Antibody substitutions against a phage HP1 protein

The target is the uncharacterized 12.7 kDa protein in the lys 3' region of Haemophilus phage HP1: MEKLYLDLLITGEDITLDSGNQPLICDNRISIAQDIKHAILESGLATQLIAERSRILRRDIILQMVLLVEEDVRLIPGTVSISEERLGQLFITAETYEFGRLDELELRLNE

Starting antibody Fv, each chain numbered sequentially: VH: QVQLVQSGAEVKKPGSSVKVSCKASGGTFSSKAFHWVRQAPGQGLEWIGRIWPISGFTNYNQKFKGRATITADKSTSTAYMELSSLRSEDTAVYYCARETGRRVRAFDYWGQGTLVTVSS VL: QIQLTQSPSSLSASVGDRVTITCSASSSINGSYWYQQKPGKAPKAWIYYTSNLESGVPSRFSGSGSGTDYTLTISSLQPEDFATYYCQQRSRSSVTFGGGTKVEIK

Co-folded model of the target and the binder:
């Protein structure tokens, strides 16, 4: 595992409680976006994806990430999309019931 | 409504193993984290480890690494904890617990507990 | 591994007293969680992320703290508050509980 982008984003901890350099507490789109990233990382699916060479199995892991993310009741079912542009670079989109569409989330697994 | 139902009490000899089950119903299983926590008689809570059934990914308290094995069967919505090389100090009530959703990460749902007694 | 030290280990107080339980971490943590446990029962989640009360928890309970030092306070102790209270921390890879504080009404 070379550089992990994860360490820079995750060491800031839970975004639902203010702990230093967290986003503004009143911006619920930001907190939902961070919860999505946290769930993918904590669940171990990101680690599995980094280690997987098979295209078919990588697609299955990404579909499991979609399933995991859609568990969040704040998100509109069927609107979660995760794509891998390059090896270890994921883009996530989703729509929320209360706060509109999330800005596109980037998750870099090799940094 | 979420329910976690654990397997029944067990009496074991030192050196043996025990495997406790935790069947979840009334809620999502695969995408939730499940924890195992034990409590020796008159003592406090001690975290053993966690599994995410969707991936099979586990984390363990270092104290139990090498002796504890946590698994999950998505088809039966059941989590398991196996503890090997049992000693008398492993006598405890063993609980499974599920985390709440993404925003609240407390252990809101607990099984009834499984008493494991280790004696000669 | 992060150690949590609760103080006191037990206390006895009268109905109406203000009770404070402390939880001290060996290094900085990102908020505390609190659980109430009555004899013969599984623990119940009580306070999450330092200061947020779980549903159904009476408003006489409050939580506070930051860094390494956290507290649970009962502003006016009631008979139903007899229980053992545990603090907890969680990180991405681990969970730790404090040793517990037994609260006796007397």
């Amino acid at each position: 595992m070379e550089k992990l982008y994860l360490d820079l984003l995750i060491t800031g901890e839970d975004i639902t409680l203010d702990s230093g350099n967290q986003p503004l507490i009143c911006d619920n789109r930001i907190s939902i976006a961070q919860d999505i990233k946290h769930a993918i990382l904590e669940s171990g699916l990101a680690t599995q994806l980094i280690a997987e060479r098979s295209r078919i199995l990588r697609r299955d892991i990404i579909l499991q990430m979609v399933l995991l993310v859609e568990e969040d009741v704040r998100l509109i079912p069927g609107t979660v999309s995760i794509s891998e542009e390059r090896l270890g670079q994921l883009f996530i989109t989703a729509e929320t019931y209360e706060f509109g569409r999330l800005d596109e989330l980037e998750l870099r697994l090799n940094e | 409504q979420v329910q976690l139902v654990q397997s029944g009490a067990e009496v074991k000899k030192p050196g043996s193993s025990v495997k406790v089950s935790c069947k979840a119903s009334g809620g999502t299983f695969s995408s939730k984290a499940f924890h195992w926590v034990r409590q020796a008689p008159g003592q406090g809570l001690e975290w053993i480890g966690r599994i995410w059934p969707i991936s099979g990914f586990t984390n363990y308290n270092q104290k139990f690494k090498g002796r504890a094995t946590i698994t999950a069967d998505k088809s039966t919505s059941t989590a398991y904890m196996e503890l090997s090389s049992l000693r008398s100090e492993d006598t405890a009530v063993y609980y499974c617990a599920r985390e709440t959703g993404r925003r609240v990460r407390a252990f809101d749902y607990w099984g009834q507990g499984t008493l494991v007694t280790v004696s000669s | 591994q992060i150690q949590l030290t609760q103080s006191p280990s037990s206390l006895s107080a009268s109905v109406g007293d203000r009770v404070t339980i402390t939880c001290s971490a060996s290094s900085s943590i990102n908020g505390s969680y609190w659980y109430q446990q009555k004899p013969g029962k599984a623990p119940k989640a009580w306070i999450y992320y330092t200061s947020n009360l779980e549903s159904g928890v009476p408003s006489r309970f409050s939580g506070s703290g930051s860094g390494t030092d956290y507290t649970l306070t009962i502003s006016s102790l009631q008979p139903e508050d007899f229980a053992t209270y545990y603090c907890q921390q969680r990180s991405r890879s681990s969970v730790t509980f404090g040793g517990g504080t037994k609260v006796e009404i007397k």

All structures and binding changes here are computational predictions, not laboratory measurements.

1. Light-chain R92 rests against target E42. Is predicted binding diminished in the R92N mutant? Result: No, it is about the same. Asparagine lies against target E13, D14 and I15, hydrogen-bonding to backbone in a shifted pose. The starting design remains the parent sequence, which only an improvement replaces.

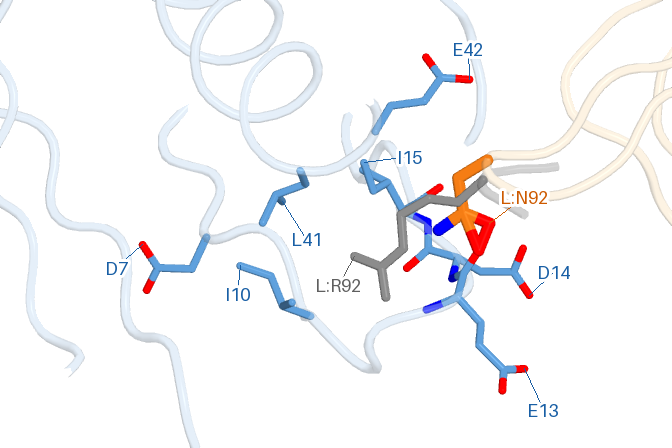
Light-chain R92N near target E13, D14 and E42, with the old side chain gray, the new orange and target residues blue. Throughout, dashed lines are the polar contacts of just the one model drawn; the text follows the consensus of the predictions, so the two can differ.

2. Heavy-chain S30 has no steady target contact, while light-chain R90 forms a salt bridge with target E42. Would you expect S30I/R90Y to loosen the antibody's hold? Result: No, the modelled hold tightens, and this becomes the parent sequence. Isoleucine finds no steady partner and tyrosine only grazes E42, but the pose shifts, bringing light-chain Y49 against target L24. Neither substitution can be credited alone.

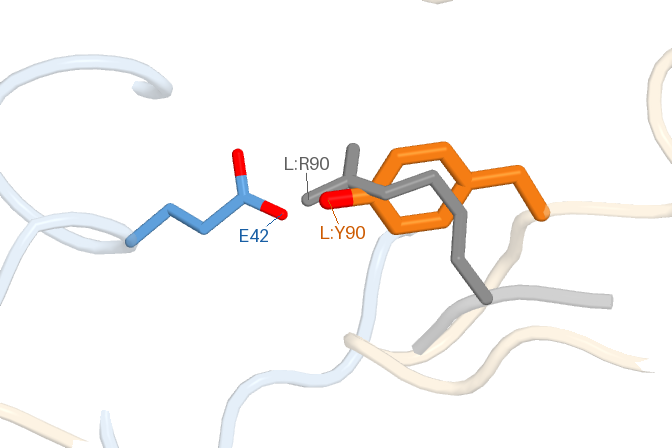
Light-chain R90Y beside target E42.

3. Heavy-chain R103 touches target L24, pairs with D27 and lies against the similarly charged R74. Would the R103K mutant be a stronger or weaker binding candidate? Result: Neither; it is predicted to be equivalent. Lysine keeps only the R74 contact, so the D27 salt bridge appears dispensable.

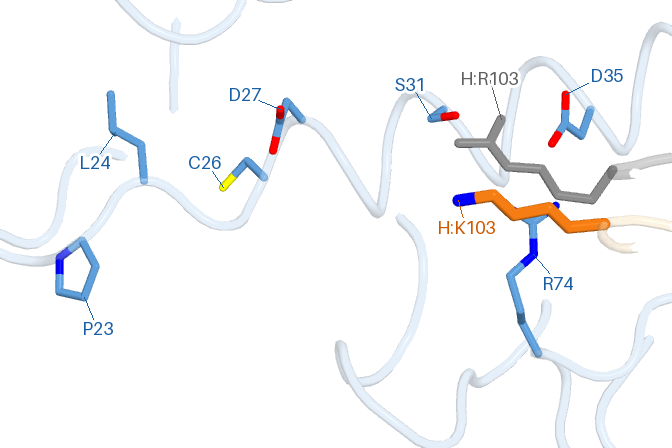
Heavy-chain R103K near target L24, D27 and R74.

4. Light-chain T50 has no lasting target contact. How would you characterise the binding outcome of T50H? Result: Impaired binding is predicted. Histidine meets target Q22 and P23, while salt bridges to target E71 and D14 disappear. Accommodating the ring may pull the antibody away from better contacts.

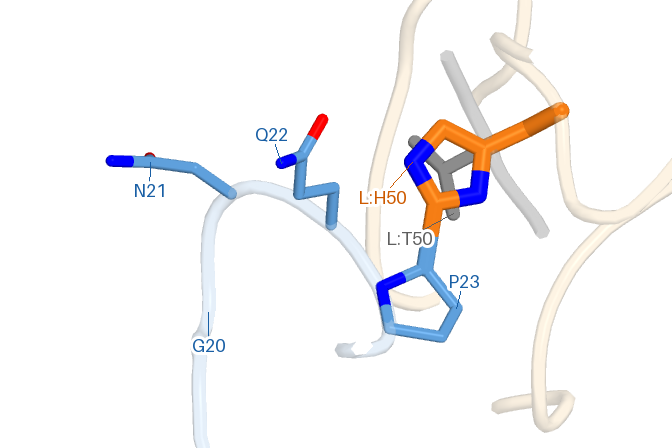
Light-chain T50H near target Q22 and P23.

5. Is predicted binding diminished when the same unengaged light-chain threonine takes the smaller substitution T50N? Result: Yes, diminished. Asparagine only brushes target P23, and salt bridges to target E42 and D14 are lost. Both replacements separate light-chain Y49 from target L24, suggesting that threonine helps position this loop.

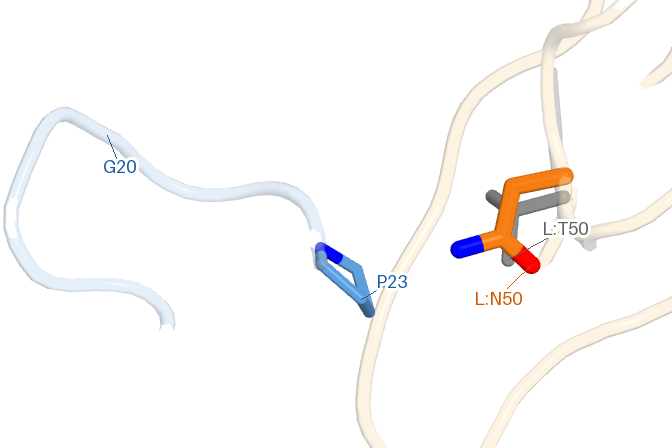
Light-chain T50N near target G20 and P23.

6. In the parent sequence, light-chain R92 now pairs with target E13. Would you expect R92K to loosen the hold? Result: No, the computed hold is essentially unchanged. Lysine touches target T11 and E13 without the salt bridge, which therefore seems to contribute little.

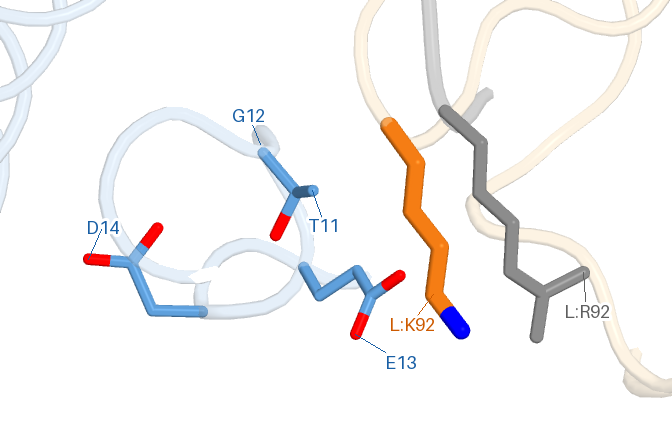
Light-chain R92K near target T11 and E13.

7. Heavy-chain S31 touches target L68 and hydrogen-bonds to E71. Heavy-chain W52 covers target E42, S43 and L68, bonding to the E42 backbone. Would S31H/W52H make a stronger or weaker candidate? Result: Far weaker, by prediction. Heavy-chain H31 preserves its contacts, but H52 retains only target S43, and salt bridges to E42 and E71 break. Losing tryptophan's broad ring is the likelier cause, although the substitutions are not tested separately.

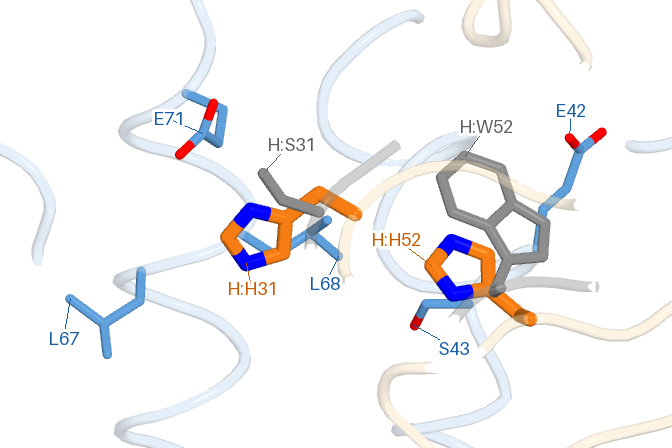
Heavy-chain S31H/W52H near target E42, S43, L68 and E71.

8. Light-chain N30 scarcely reaches target D14 and D18. How would you characterise the outcome of N30S? Result: Predicted binding is unchanged. Serine skims target L17, G20 and N21, apparently exchanging one marginal set of contacts for another.

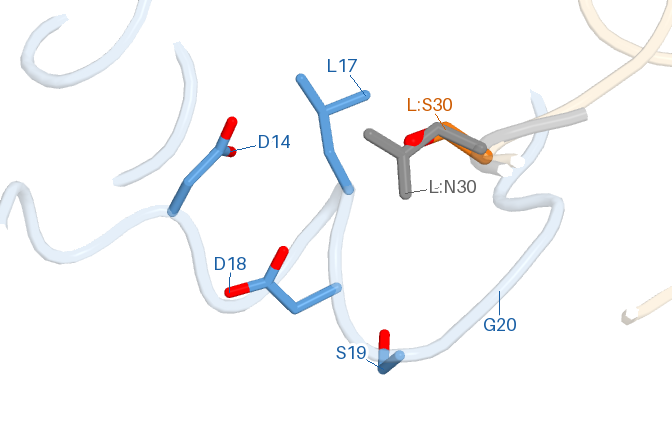
Light-chain N30S near target D14, L17, D18 and G20.

9. Heavy-chain S31 sits against target L68 and hydrogen-bonds to E71. Is predicted binding diminished in the S31T mutant? Result: No, it is slightly enhanced, and this becomes the parent sequence. Threonine keeps those contacts and also reaches target L67. Its extra methyl group probably suits this leucine patch on the helix.

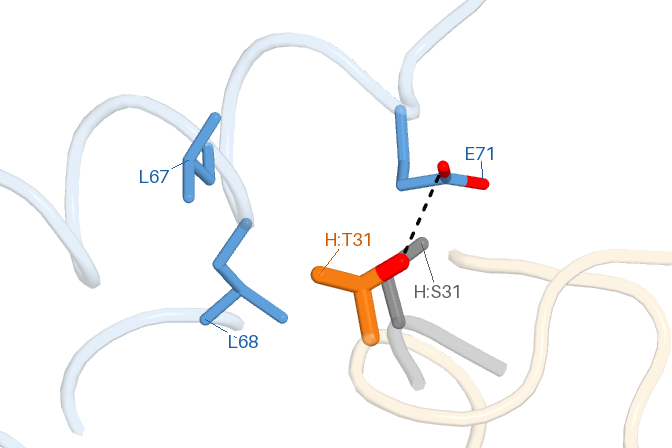
Heavy-chain S31T beside target L67, L68 and E71.

10. Heavy-chain R103 now touches target I25 and R74 and pairs with D27. Would you expect R103K to loosen the hold in this background? Result: No, the modelled hold tightens slightly, and the substitution joins the parent sequence. Lysine again touches only R74, while heavy-chain R102 gains contact with target H38. Since the same substitution is neutral in mutant 3, the benefit may depend on context; lysine's own contacts do not explain it.

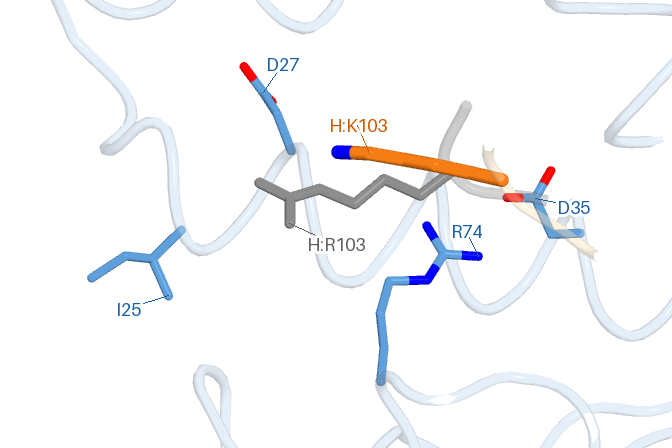
Heavy-chain R103K near target I25, D27 and R74.

11. Heavy-chain I54 nestles against target L45 and Q64, while light-chain R92 now lacks a steady partner. Would I54T/R92Y make a stronger or weaker candidate? Result: A far weaker one is predicted. The antibody adopts a different pose, with threonine at target E98 and F99 and tyrosine at target L4, V73 and Y97. A hydrophobic anchor may have been lost, but this pair alone cannot assign the cause.

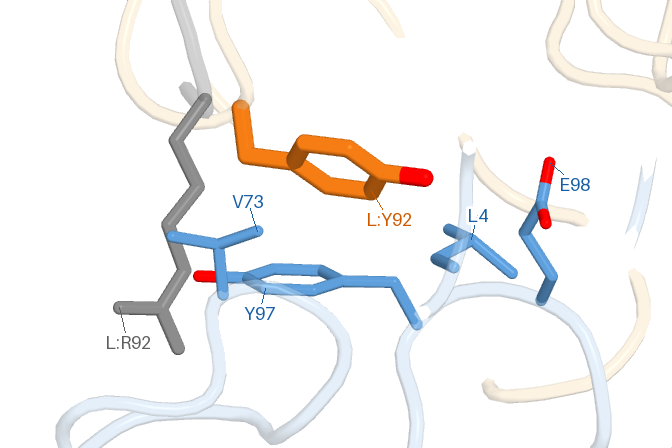
Light-chain R92Y near target L4, V73 and Y97, with the parent overlaid on the new pose.

12. Heavy-chain R102 contacts target D35 and H38 and forms a salt bridge with E42. How would you characterise the outcome of R102F? Result: Computed binding is about the same. Phenylalanine lies along target D35, H38, A39 and E42, where packing against the helix may offset the lost charge pair.

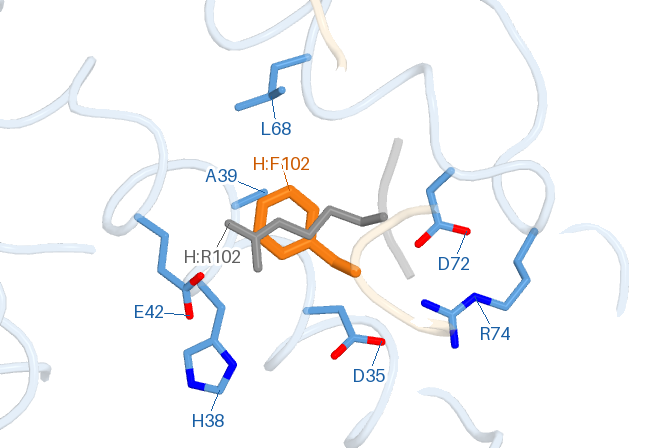
Heavy-chain R102F beside target D35, H38, A39 and E42.

13. Heavy-chain R105, also in CDR-H3, pairs with target E42. Is predicted binding diminished in the R105Y mutant? Result: Yes, greatly. Tyrosine hydrogen-bonds to target H38 instead, and heavy-chain R102 loses target D35, H38 and E42. The replaced arginine probably both complements the acidic site and positions the loop.

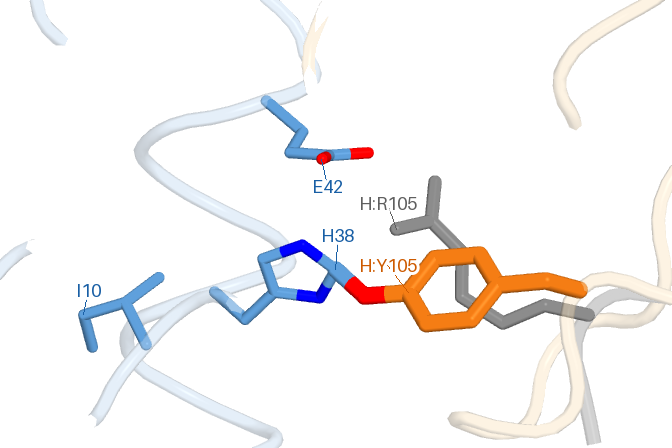
Heavy-chain R105Y near target H38 and E42, with the parent overlaid on the new pose.

14. Light-chain R92 still has no steady contact. Would you expect the charge reversal R92E to loosen the hold? Result: No, the predicted hold is unchanged. Glutamate touches target E2, Y5 and H38, perhaps balancing repulsion from nearby E42.

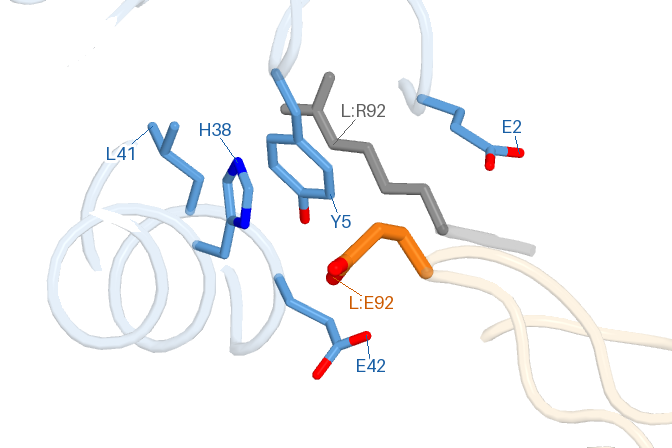
Light-chain R92E near target E2, Y5, H38 and E42.

15. Heavy-chain R102 spans target D35, H38 and E42. Would R102I make a stronger or weaker candidate? Result: Neither; it seems equivalent in the prediction. Isoleucine rests on target D35 and A39, again suggesting that nonpolar packing can replace this salt bridge.

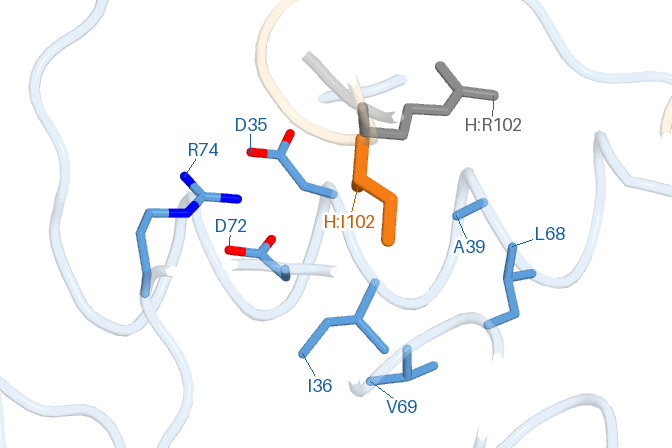
Heavy-chain R102I beside target D35 and A39.

16. Heavy-chain T31 contacts target L67, L68 and E71, while light-chain R92 is unengaged. How would you characterise the outcome of T31S/R92E? Result: Modelled binding is unchanged. Serine keeps the E71 hydrogen bond but loses both leucines, and glutamate sits against target E2. Threonine's advantage appears small enough to be masked in this combination.

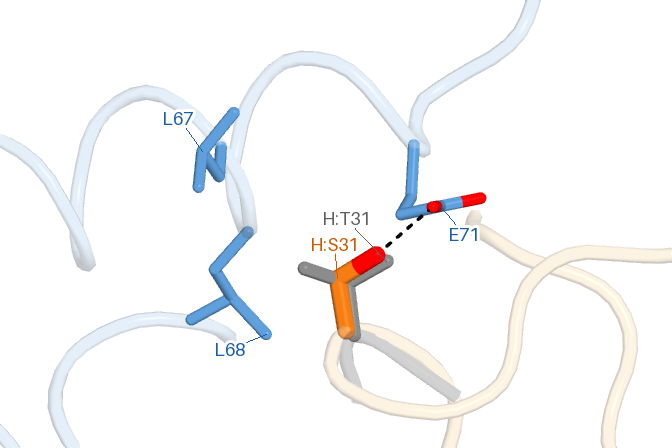
Heavy-chain T31S beside target L67, L68 and E71.

17. Is predicted binding diminished by R92Y alone, at that same free light-chain position? Result: No, it is undiminished. Tyrosine reaches target Y5, L6, S19 and E42 without evident benefit. This points to heavy-chain I54T, alone or through the combination, as the problem in mutant 11.

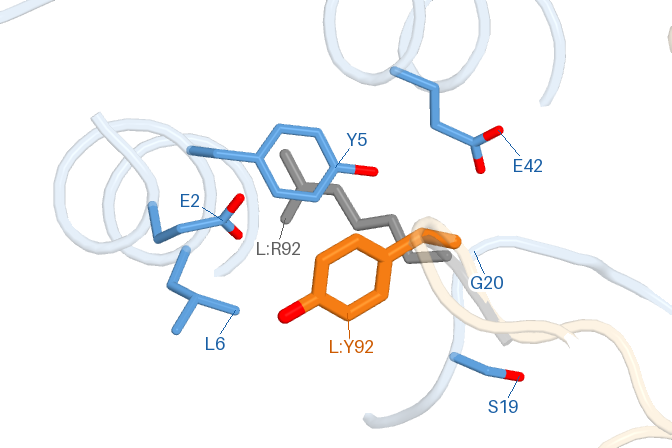
Light-chain R92Y near target Y5, L6, S19 and E42, with the parent overlaid on the new pose.

18. Heavy-chain I54, in CDR-H2, lies against target L45 and Q64. Would you expect I54S to loosen the hold? Result: Yes, the predicted hold loosens sharply. No reliable pose emerges, so new contacts cannot be assigned. Like threonine, serine is smaller and more polar than isoleucine, and probably cannot supply the nonpolar surface this site favors.

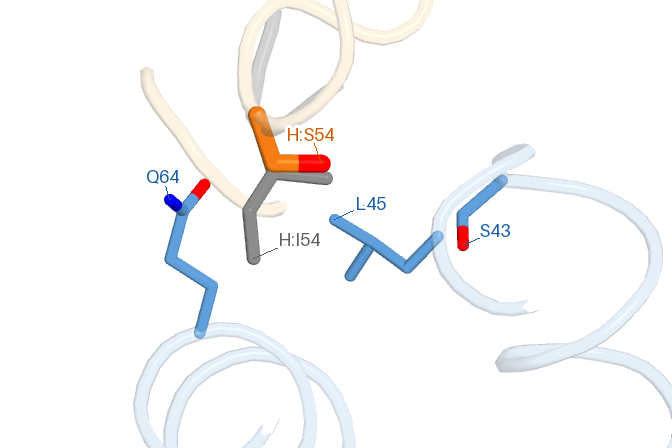
Heavy-chain I54S with target S43, L45 and Q64, the parent overlaid on the new pose.

The best design overall carries heavy-chain S30I/S31T/R103K and light-chain R90Y. It has a confidently modelled interface and is predicted to bind far better than the starting design.

Final sequence: VH: QVQLVQSGAEVKKPGSSVKVSCKASGGTFITKAFHWVRQAPGQGLEWIGRIWPISGFTNYNQKFKGRATITADKSTSTAYMELSSLRSEDTAVYYCARETGRKVRAFDYWGQGTLVTVSS VL: QIQLTQSPSSLSASVGDRVTITCSASSSINGSYWYQQKPGKAPKAWIYYTSNLESGVPSRFSGSGSGTDYTLTISSLQPEDFATYYCQQYSRSSVTFGGGTKVEIK

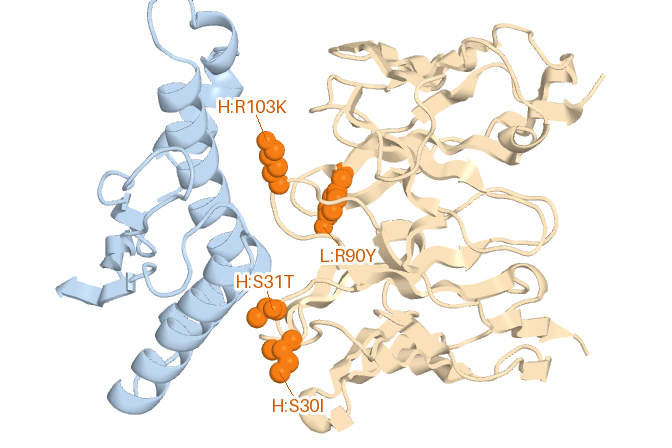
The final complex, with the target pale blue, the antibody pale orange and side chains that differ from the start as orange spheres.

The predictions favor a heavy-chain grip on the target helices around E42 and L68. In CDR-H2, they favor a large aromatic at W52 and a hydrophobic side chain at I54, with S55 and F57 covering target S43 to L45. In CDR-H1, T31 offers a hydroxyl to target E71 and a little extra packing against L67, while heavy-chain K32 supplies the opposing charge for E71.

Target E42 is met by heavy-chain R50, R102 and R105. Of these, R105 appears important, whereas R102 can give way to phenylalanine or isoleucine. Lysine is at most slightly preferred at heavy-chain 103, heavy-chain I30 and light-chain Y90 are supported only as a pair, and light-chain 92 tolerates varied chemistry.

The predictions disfavor small polar residues at heavy-chain 54, tyrosine at heavy-chain 105, histidine or asparagine at light-chain 50 and, probably, a smaller ring at heavy-chain 52. New peripheral contacts seem to count for less than preserving the central ones.